Engineer: One aspartate on this target, a dynein light chain from Schistosomatidae, is ringed by polar, aromatic and aliphatic side chains of our 93-residue minibinder.

The target is: MANGMAIDKSRAVIDKSDMLPEMEDDAVYVAANAMEKHNIDMHIASYIKHEFDRKYKPTWNCIVGKNFGSFIHHDRGGFVSFRLNGLNVLLFKLG

The starting binder is: MEEEEKMYEELYKEMAKLAKEKGVEITEEQIKKVVKYALKEGLEKLKSPELALAYARRYIELYLEFRKAMYEGKDPPEILAKMQAELKREFGQ

Predicted complex (target, then binder):
Amino acid sequence: MANGMAIDKSRAVIDKSDMLPEMEDDAVYVAANAMEKHNIDMHIASYIKHEFDRKYKPTWNCIVGKNFGSFIHHDRGGFVSFRLNGLNVLLFKLG
Amino acid sequence: MEEEEKMYEELYKEMAKLAKEKGVEITEEQIKKVVKYALKEGLEKLKSPELALAYARRYIELYLEFRKAMYEGKDPPEILAKMQAELKREFGQ
Repeated sequence: MANGMAIDKSRAVIDKSDMLPEMEDDAVYVAANAMEKHNIDMHIASYIKHEFDRKYKPTWNCIVGKNFGSFIHHDRGGFVSFRLNGLNVLLFKLG
Repeated sequence: MEEEEKMYEELYKEMAKLAKEKGVEITEEQIKKVVKYALKEGLEKLKSPELALAYARRYIELYLEFRKAMYEGKDPPEILAKMQAELKREFGQ
């Protein structure tokens, strides 16, 4: 349900990251845009992944959900985990 | 080191002033984060405090341009690539 809710990017909480500051900013920005357009976690994750593939070259992976565990391998400088709008977002590059 | 603290404080003031001049919305917490990152990178890459400070200033300027473009809805990968290319050209890194 897209209801025009504005997402306050300043309330993002970075849990873990090895990204450049500008890439972290962009991850939050892209996630906020995704959440404004989509209600389904998989569609949010797909939006974020495709934007990062486009901007920073393949291959990115994204998981979005309210509660999940993860243990992953990622390329150097290609990892961020943050909370925004009541959701956890894990975004990483592998391959 | 007292000299690194002076560089940090100078960069913080410069970045805060520049963000205001450019109309870039940014929190004090984010300014601290970017300044710390930029200074650390300069000191690690360039081995000269003078060059490290010049690197950090240029990084901060480019970062603010990127952030401004992002909030204006300009989302080209070219801005980030340009940023990295300019830093490499000016500082060999």

Analyst: That is target Asp25, on an acidic helix with Glu22, Glu24 and Asp26. All structures and changes in binding here come from computation, not measurement.

Engineer: The first step is Lys36→Arg, on binder helix 2. What happens?

Analyst: Lys36 has no lasting contact with the target, and the swap ranks about the same. Arginine makes none either, so the starting design remains the running best.

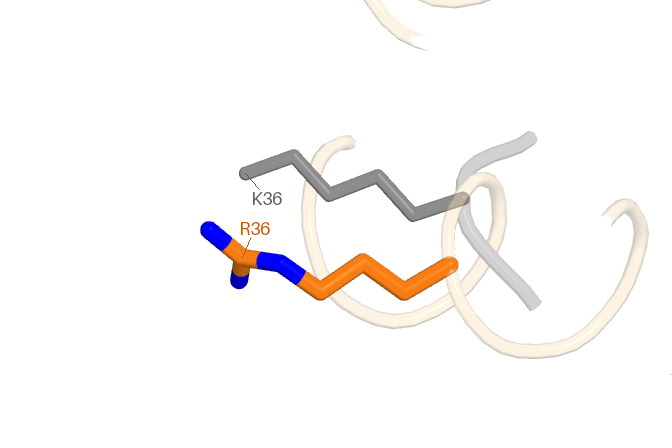
Lys36→Arg, with the old side chain gray and the new one orange; target residues, blue in close-ups, are too distant to appear. Only one of the repeated predictions is pictured each time, with dashes for its possible hydrogen bonds; the description keeps to bonds found in a majority of the models.

Engineer: And Met83→Tyr, on helix 4?

Analyst: Met83 rests against target Glu22. The variant is predicted to bind worse. It cannot be placed reliably on the target, so crowding by the ring is only a guess.

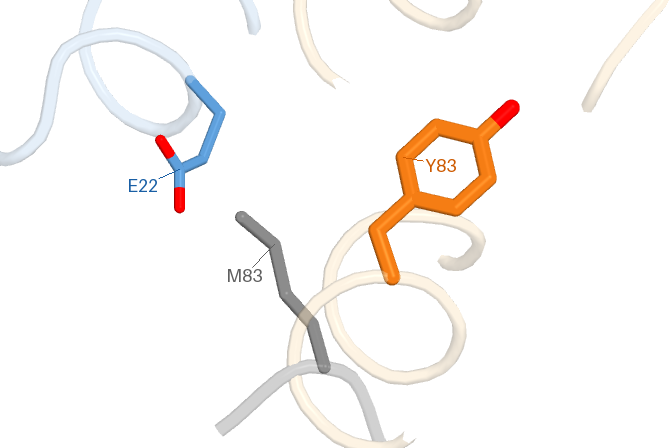
Met83→Tyr beside target Glu22.

Engineer: What about Asp75→Ser, in a loop?

Analyst: Asp75 grazes target Arg54. Predicted binding hardly changes. Serine only brushes target Asp26 and Lys55, which suggests a peripheral position.

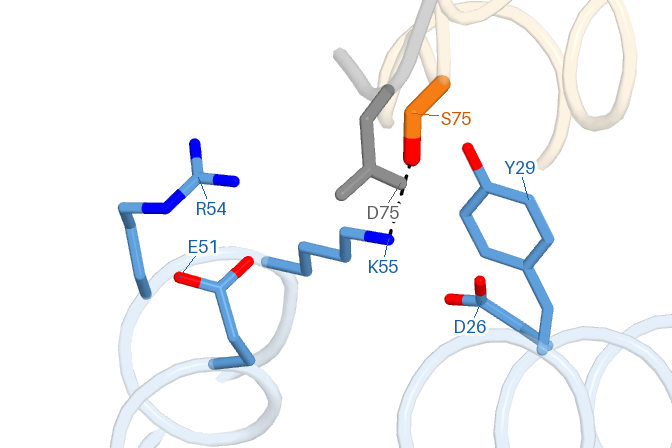
Asp75→Ser with target residues including Asp26, Arg54 and Lys55.

Engineer: How does Met70→Asn fare, on helix 3?

Analyst: Met70 lies across target Asp25, Asp26 and Tyr29, and its backbone hydrogen-bonds to that tyrosine. The modelled interaction gets weaker. No dependable pose emerges, but a short polar amide probably covers this patch poorly.

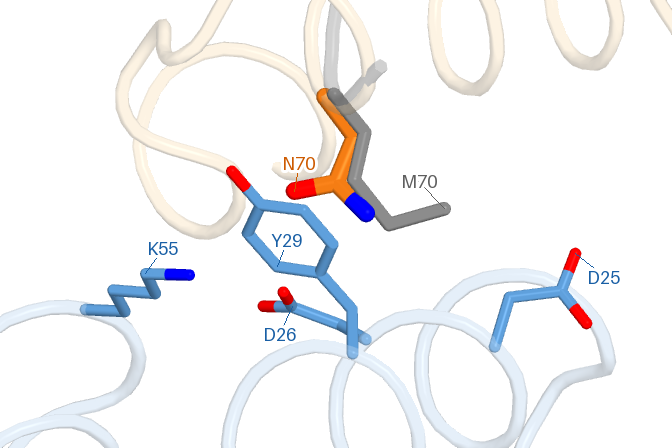
Met70→Asn laid onto the earlier pose, with target Asp25, Asp26, Tyr29 and Lys55.

Engineer: And Tyr63→Glu, on the same helix?

Analyst: Tyr63 covers target Pro21, Glu22 and Asp25 and hydrogen-bonds to Asp25. This swap ranks lower. Its placement is uncertain, though losing the ring and bringing negative charge to an acidic surface are both plausible costs.

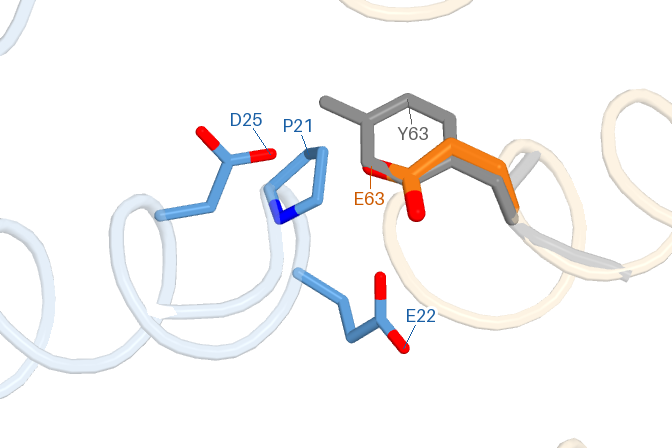
Tyr63→Glu laid onto the earlier pose, with target Pro21, Glu22 and Asp25.

Engineer: What does Pro77→Val do, on helix 4?

Analyst: Pro77 sits against target Lys55. Valine is predicted to diminish binding. Without a trustworthy pose, the cause stays open.

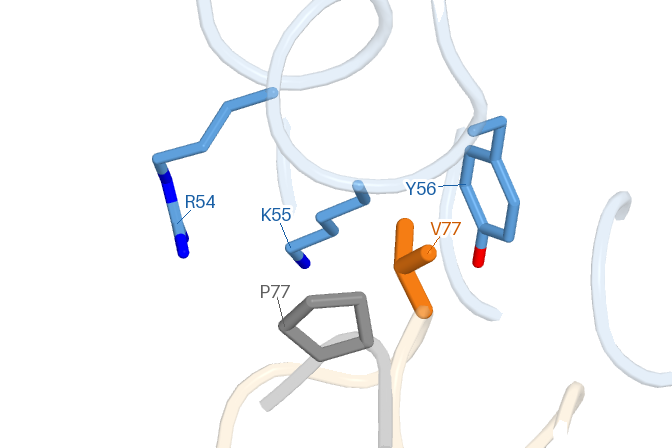
Pro77→Val laid onto the earlier pose, with target Arg54, Lys55 and Tyr56.

Engineer: How about Gln30→Arg, on helix 2?

Analyst: In the starting design, still the running best, Gln30 hydrogen-bonds to target Asp25. The variant is predicted to bind far better. Arginine forms salt bridges with target Glu24 and Asp25 and a hydrogen bond to the backbone of Pro21. Its long reach and positive, hydrogen-donating tip seem well matched to these neighbouring acids. The swap is carried forward.

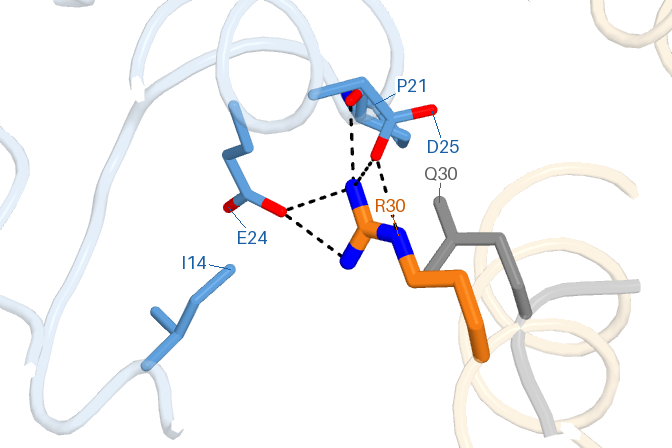
Gln30→Arg with target Ile14, Pro21, Glu24 and Asp25.

Engineer: And Arg67→Met, on helix 3?

Analyst: Arg67 makes a salt bridge with target Asp25. The modelled interaction gets much weaker. Methionine only skims target Lys9 and Asp25, and binder Tyr71 loses its contact with Lys9. Length alone apparently cannot replace the charge.

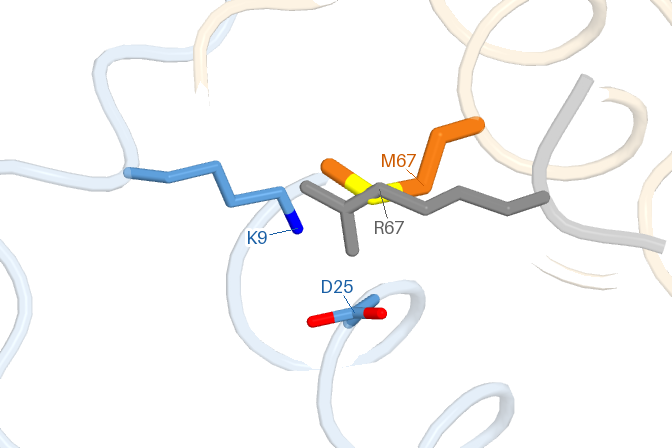
Arg67→Met with target Lys9 and Asp25.

Engineer: What comes of Tyr37→Phe, on helix 2?

Analyst: Tyr37 leans on target Pro21. The ranking is essentially level, so tyrosine stays. Phenylalanine meets target Leu20 and Pro21, suggesting that the hydroxyl is dispensable on this nonpolar patch.

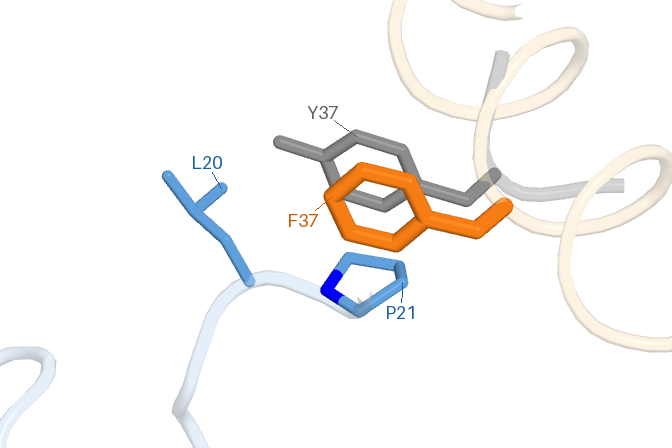
Tyr37→Phe with target Leu20 and Pro21.

Engineer: The next step is Met83→Gln. How does it go?

Analyst: Met83 still touches target Glu22. This design ranks higher and becomes the running best. Glutamine has no persistent target contact itself, but binder Leu80 gains target Leu20 and Met23, and binder Gln84 also reaches Leu20. The benefit may be indirect, with a flexible polar residue letting helix 4 settle in a way that bulky tyrosine may not.

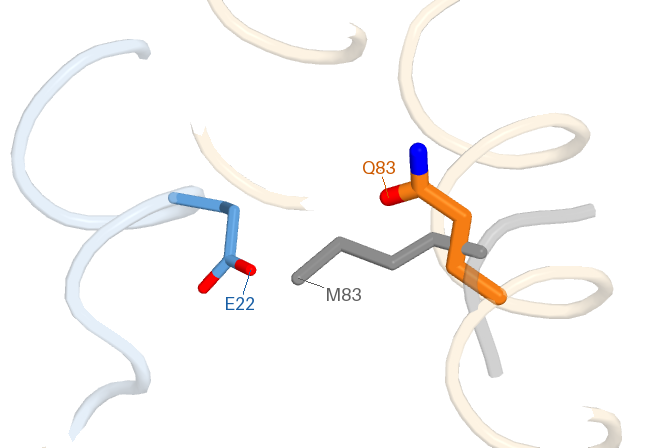
Met83→Gln beside target Glu22.

Engineer: And Glu72→Gln, on helix 3?

Analyst: Glu72 has no regular partner on the target. Predicted binding is about unchanged, and the swap is dropped. Glutamine finds no partner either, so removing negative charge here seems to matter little.

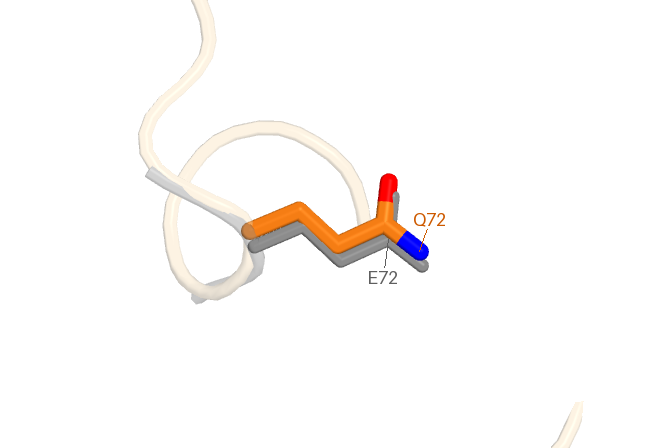
Glu72→Gln, with no target residue near enough to draw.

Engineer: What about Tyr37→Val?

Analyst: The tyrosine rests on target Pro21, as before. With valine, the design is predicted to bind worse. Valine still touches Pro21, but binder Tyr59 stops packing against target Glu22. Since phenylalanine is tolerated, a ring here may help support the surrounding interface.

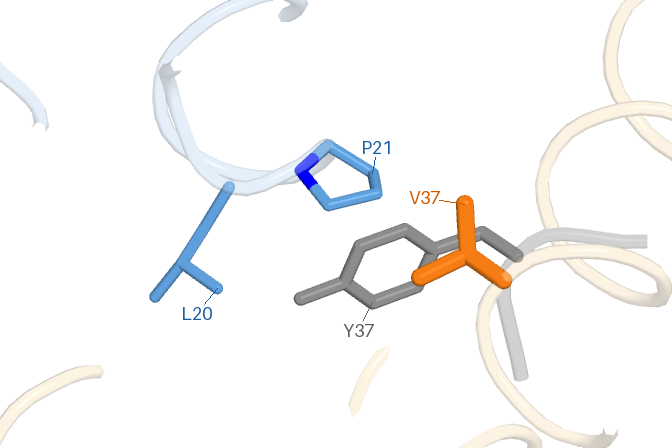
Tyr37→Val with target Leu20 and Pro21.

Engineer: And Thr27→Ser, in a loop?

Analyst: Thr27 contacts target Ser10. The two designs rank about equally, and threonine stays. Serine lets that contact lapse, so it probably contributes little.

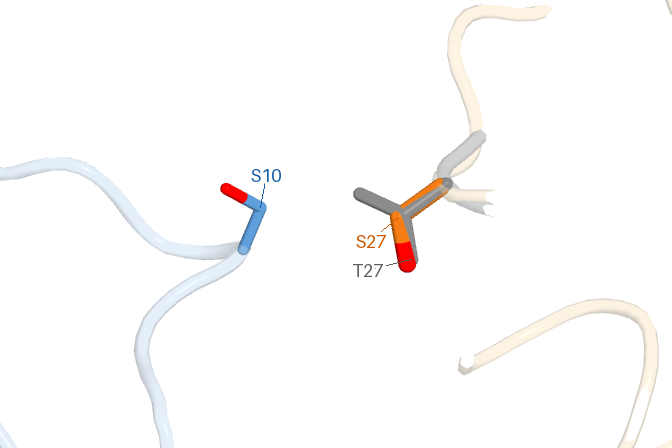
Thr27→Ser beside target Ser10.

Engineer: How does Pro77→Asn compare?

Analyst: In the running best, Pro77 meets target Lys55 and Tyr56. The modelled interaction holds roughly steady, so proline is retained. Asparagine keeps Lys55, while binder Pro76 picks up both target residues, perhaps compensating.

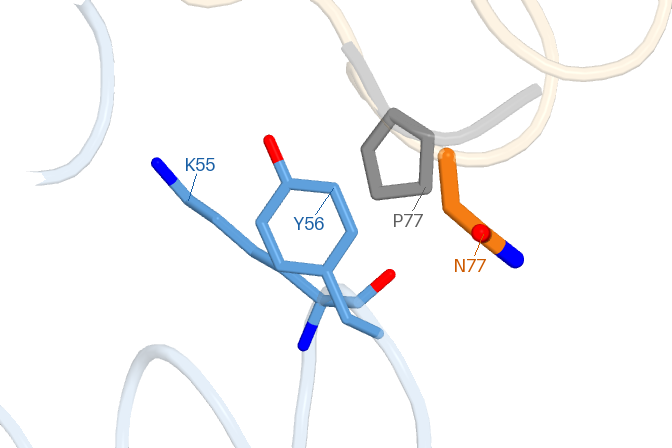
Pro77→Asn with target Lys55 and Tyr56.

Engineer: What happens with Arg30→Tyr?

Analyst: Arg30 pairs with target Glu24 and Asp25 and hydrogen-bonds to the Pro21 backbone. The swap ranks far lower. Tyrosine makes only glancing contact with target Lys9, Ala12, Asp25 and Val28. Binder Lys33 gains a salt bridge to Glu24, but binder Tyr59 and Leu80 lose their packing against target Glu22 and Met23, respectively. As with glutamine, a neutral side chain seems a poor substitute for a positive one.

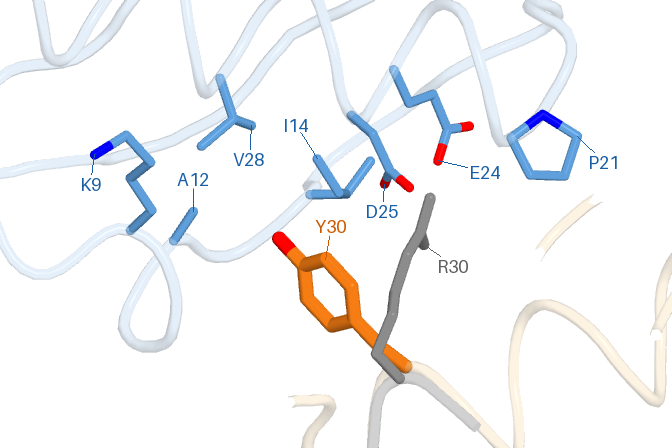
Arg30→Tyr with target residues including Pro21, Glu24, Asp25 and Val28.

Engineer: And Met70→Leu?

Analyst: Met70 spans target Asp25, Asp26 and Tyr29. Leucine is predicted to boost binding, and it joins Arg30 and Gln83 in the running best. It touches the same residues, so the contacts alone don't explain the gain. It may fill the space with less flexibility to lose while staying nonpolar, unlike asparagine.

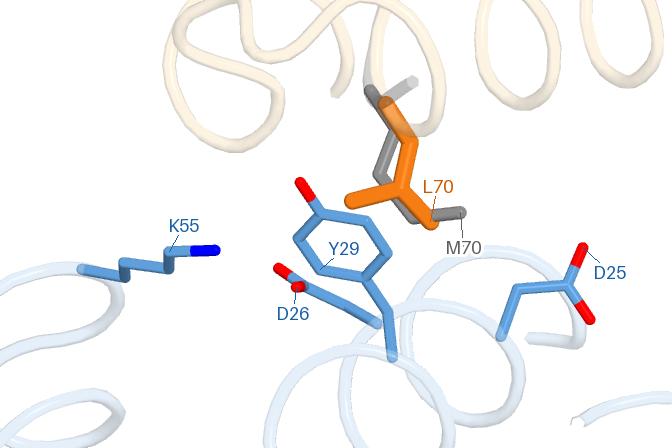
Met70→Leu with target Asp25, Asp26, Tyr29 and Lys55.

Engineer: From there, what does Leu70→Val do?

Analyst: Leu70 covers that same patch. The modelled interaction becomes far weaker. Valine has no sustained target contact, and binder Tyr71 comes away from target Lys9 and Tyr29, although binder Pro76 gains target Asp26. Valine is probably too short.

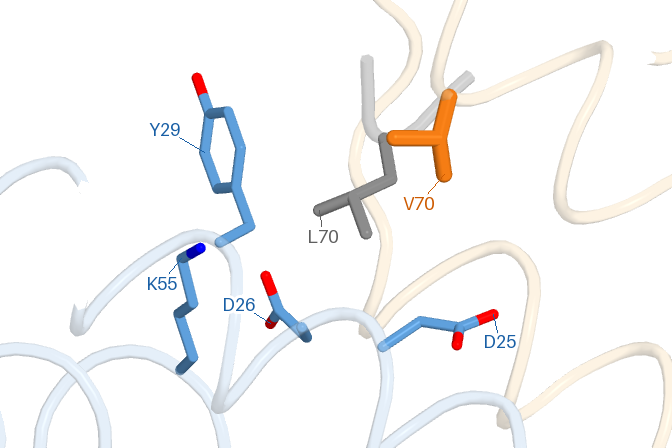
Leu70→Val with target Asp25, Asp26, Tyr29 and Lys55.

Engineer: And Leu70→Phe?

Analyst: Again the leucine starts on target Asp25, Asp26 and Tyr29. This variant is predicted to bind much worse. Phenylalanine keeps those partners, yet binder Tyr71 and Pro76 show the same losses and gain as with valine. The ring likely reaches the patch but disturbs the fit around it.

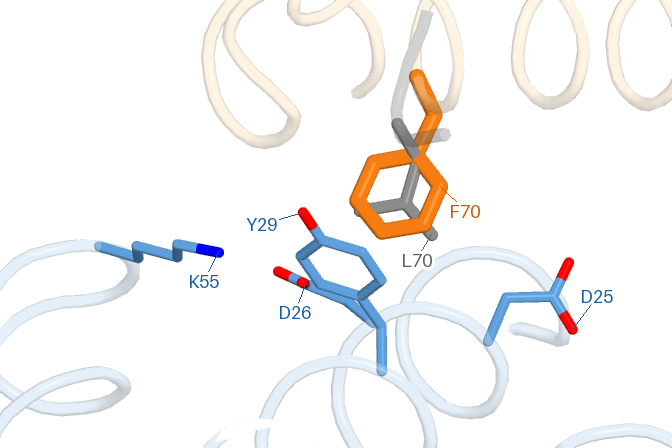
Leu70→Phe with target Asp25, Asp26, Tyr29 and Lys55.

Engineer: What about Pro77→Arg?

Analyst: Pro77 lies against target Lys55. The design ranks much lower. The binder adopts a different pose, with arginine against target Tyr29 and Ala32, hydrogen-bonded to Asn33 and salt-bridged to Glu36. Those contacts may come at the expense of the earlier arrangement. Losing proline is unlikely to be the whole cause, since asparagine is tolerated.

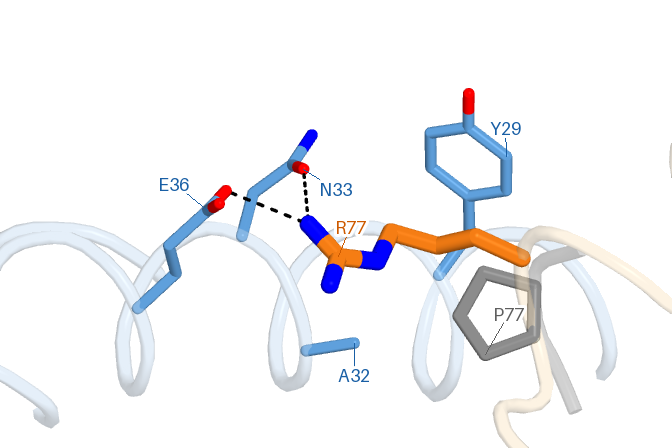
Pro77→Arg with the old binder laid onto the new pose, showing target Tyr29, Ala32, Asn33 and Glu36.

Engineer: Which design is best overall?

Analyst: The one carrying Gln30→Arg, Met83→Gln and Met70→Leu. It ranks far higher than the start, and its interface is predicted with confidence.

Its sequence is: MEEEEKMYEELYKEMAKLAKEKGVEITEERIKKVVKYALKEGLEKLKSPELALAYARRYIELYLEFRKALYEGKDPPEILAKQQAELKREFGQ

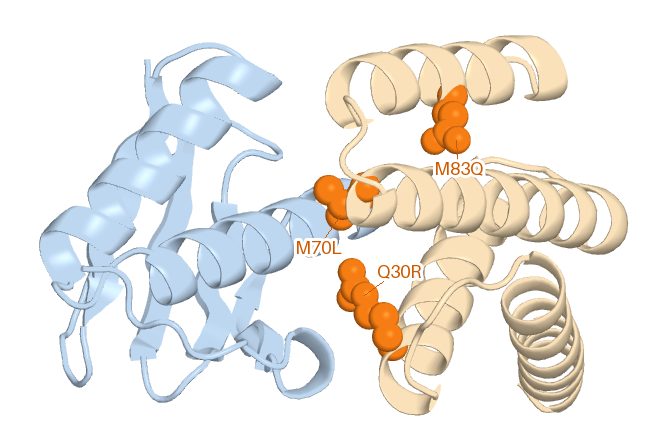
The final complex, with the target pale blue, the binder pale orange and side chains that differ from the start as orange spheres.

Engineer: So what does this target want from a binder?

Analyst: The predictions favor positive charge and close packing around its acidic helix. Binder Arg30 and Arg67 converge on target Asp25, with Arg30 also reaching Glu24. Binder Tyr59 and Tyr63 cover target Pro21 and Glu22 and hydrogen-bond to Glu22 and Asp25, respectively, though no swap tests Tyr59.

On the binder, position 37 favors an aromatic ring, and position 70 a medium-sized nonpolar side chain, with leucine the best of those tried. Glutamine is preferred at 83, possibly because it helps Leu80 and Gln84 reach target Leu20.

The predictions argue against neutral replacements for those two arginines, an acid at 63, valine at 37, tyrosine at 83, valine or arginine at 77, and short, polar or aromatic side chains at 70. Added positive charge appears to pay off where it meets the target's acids without displacing the rest of the binder.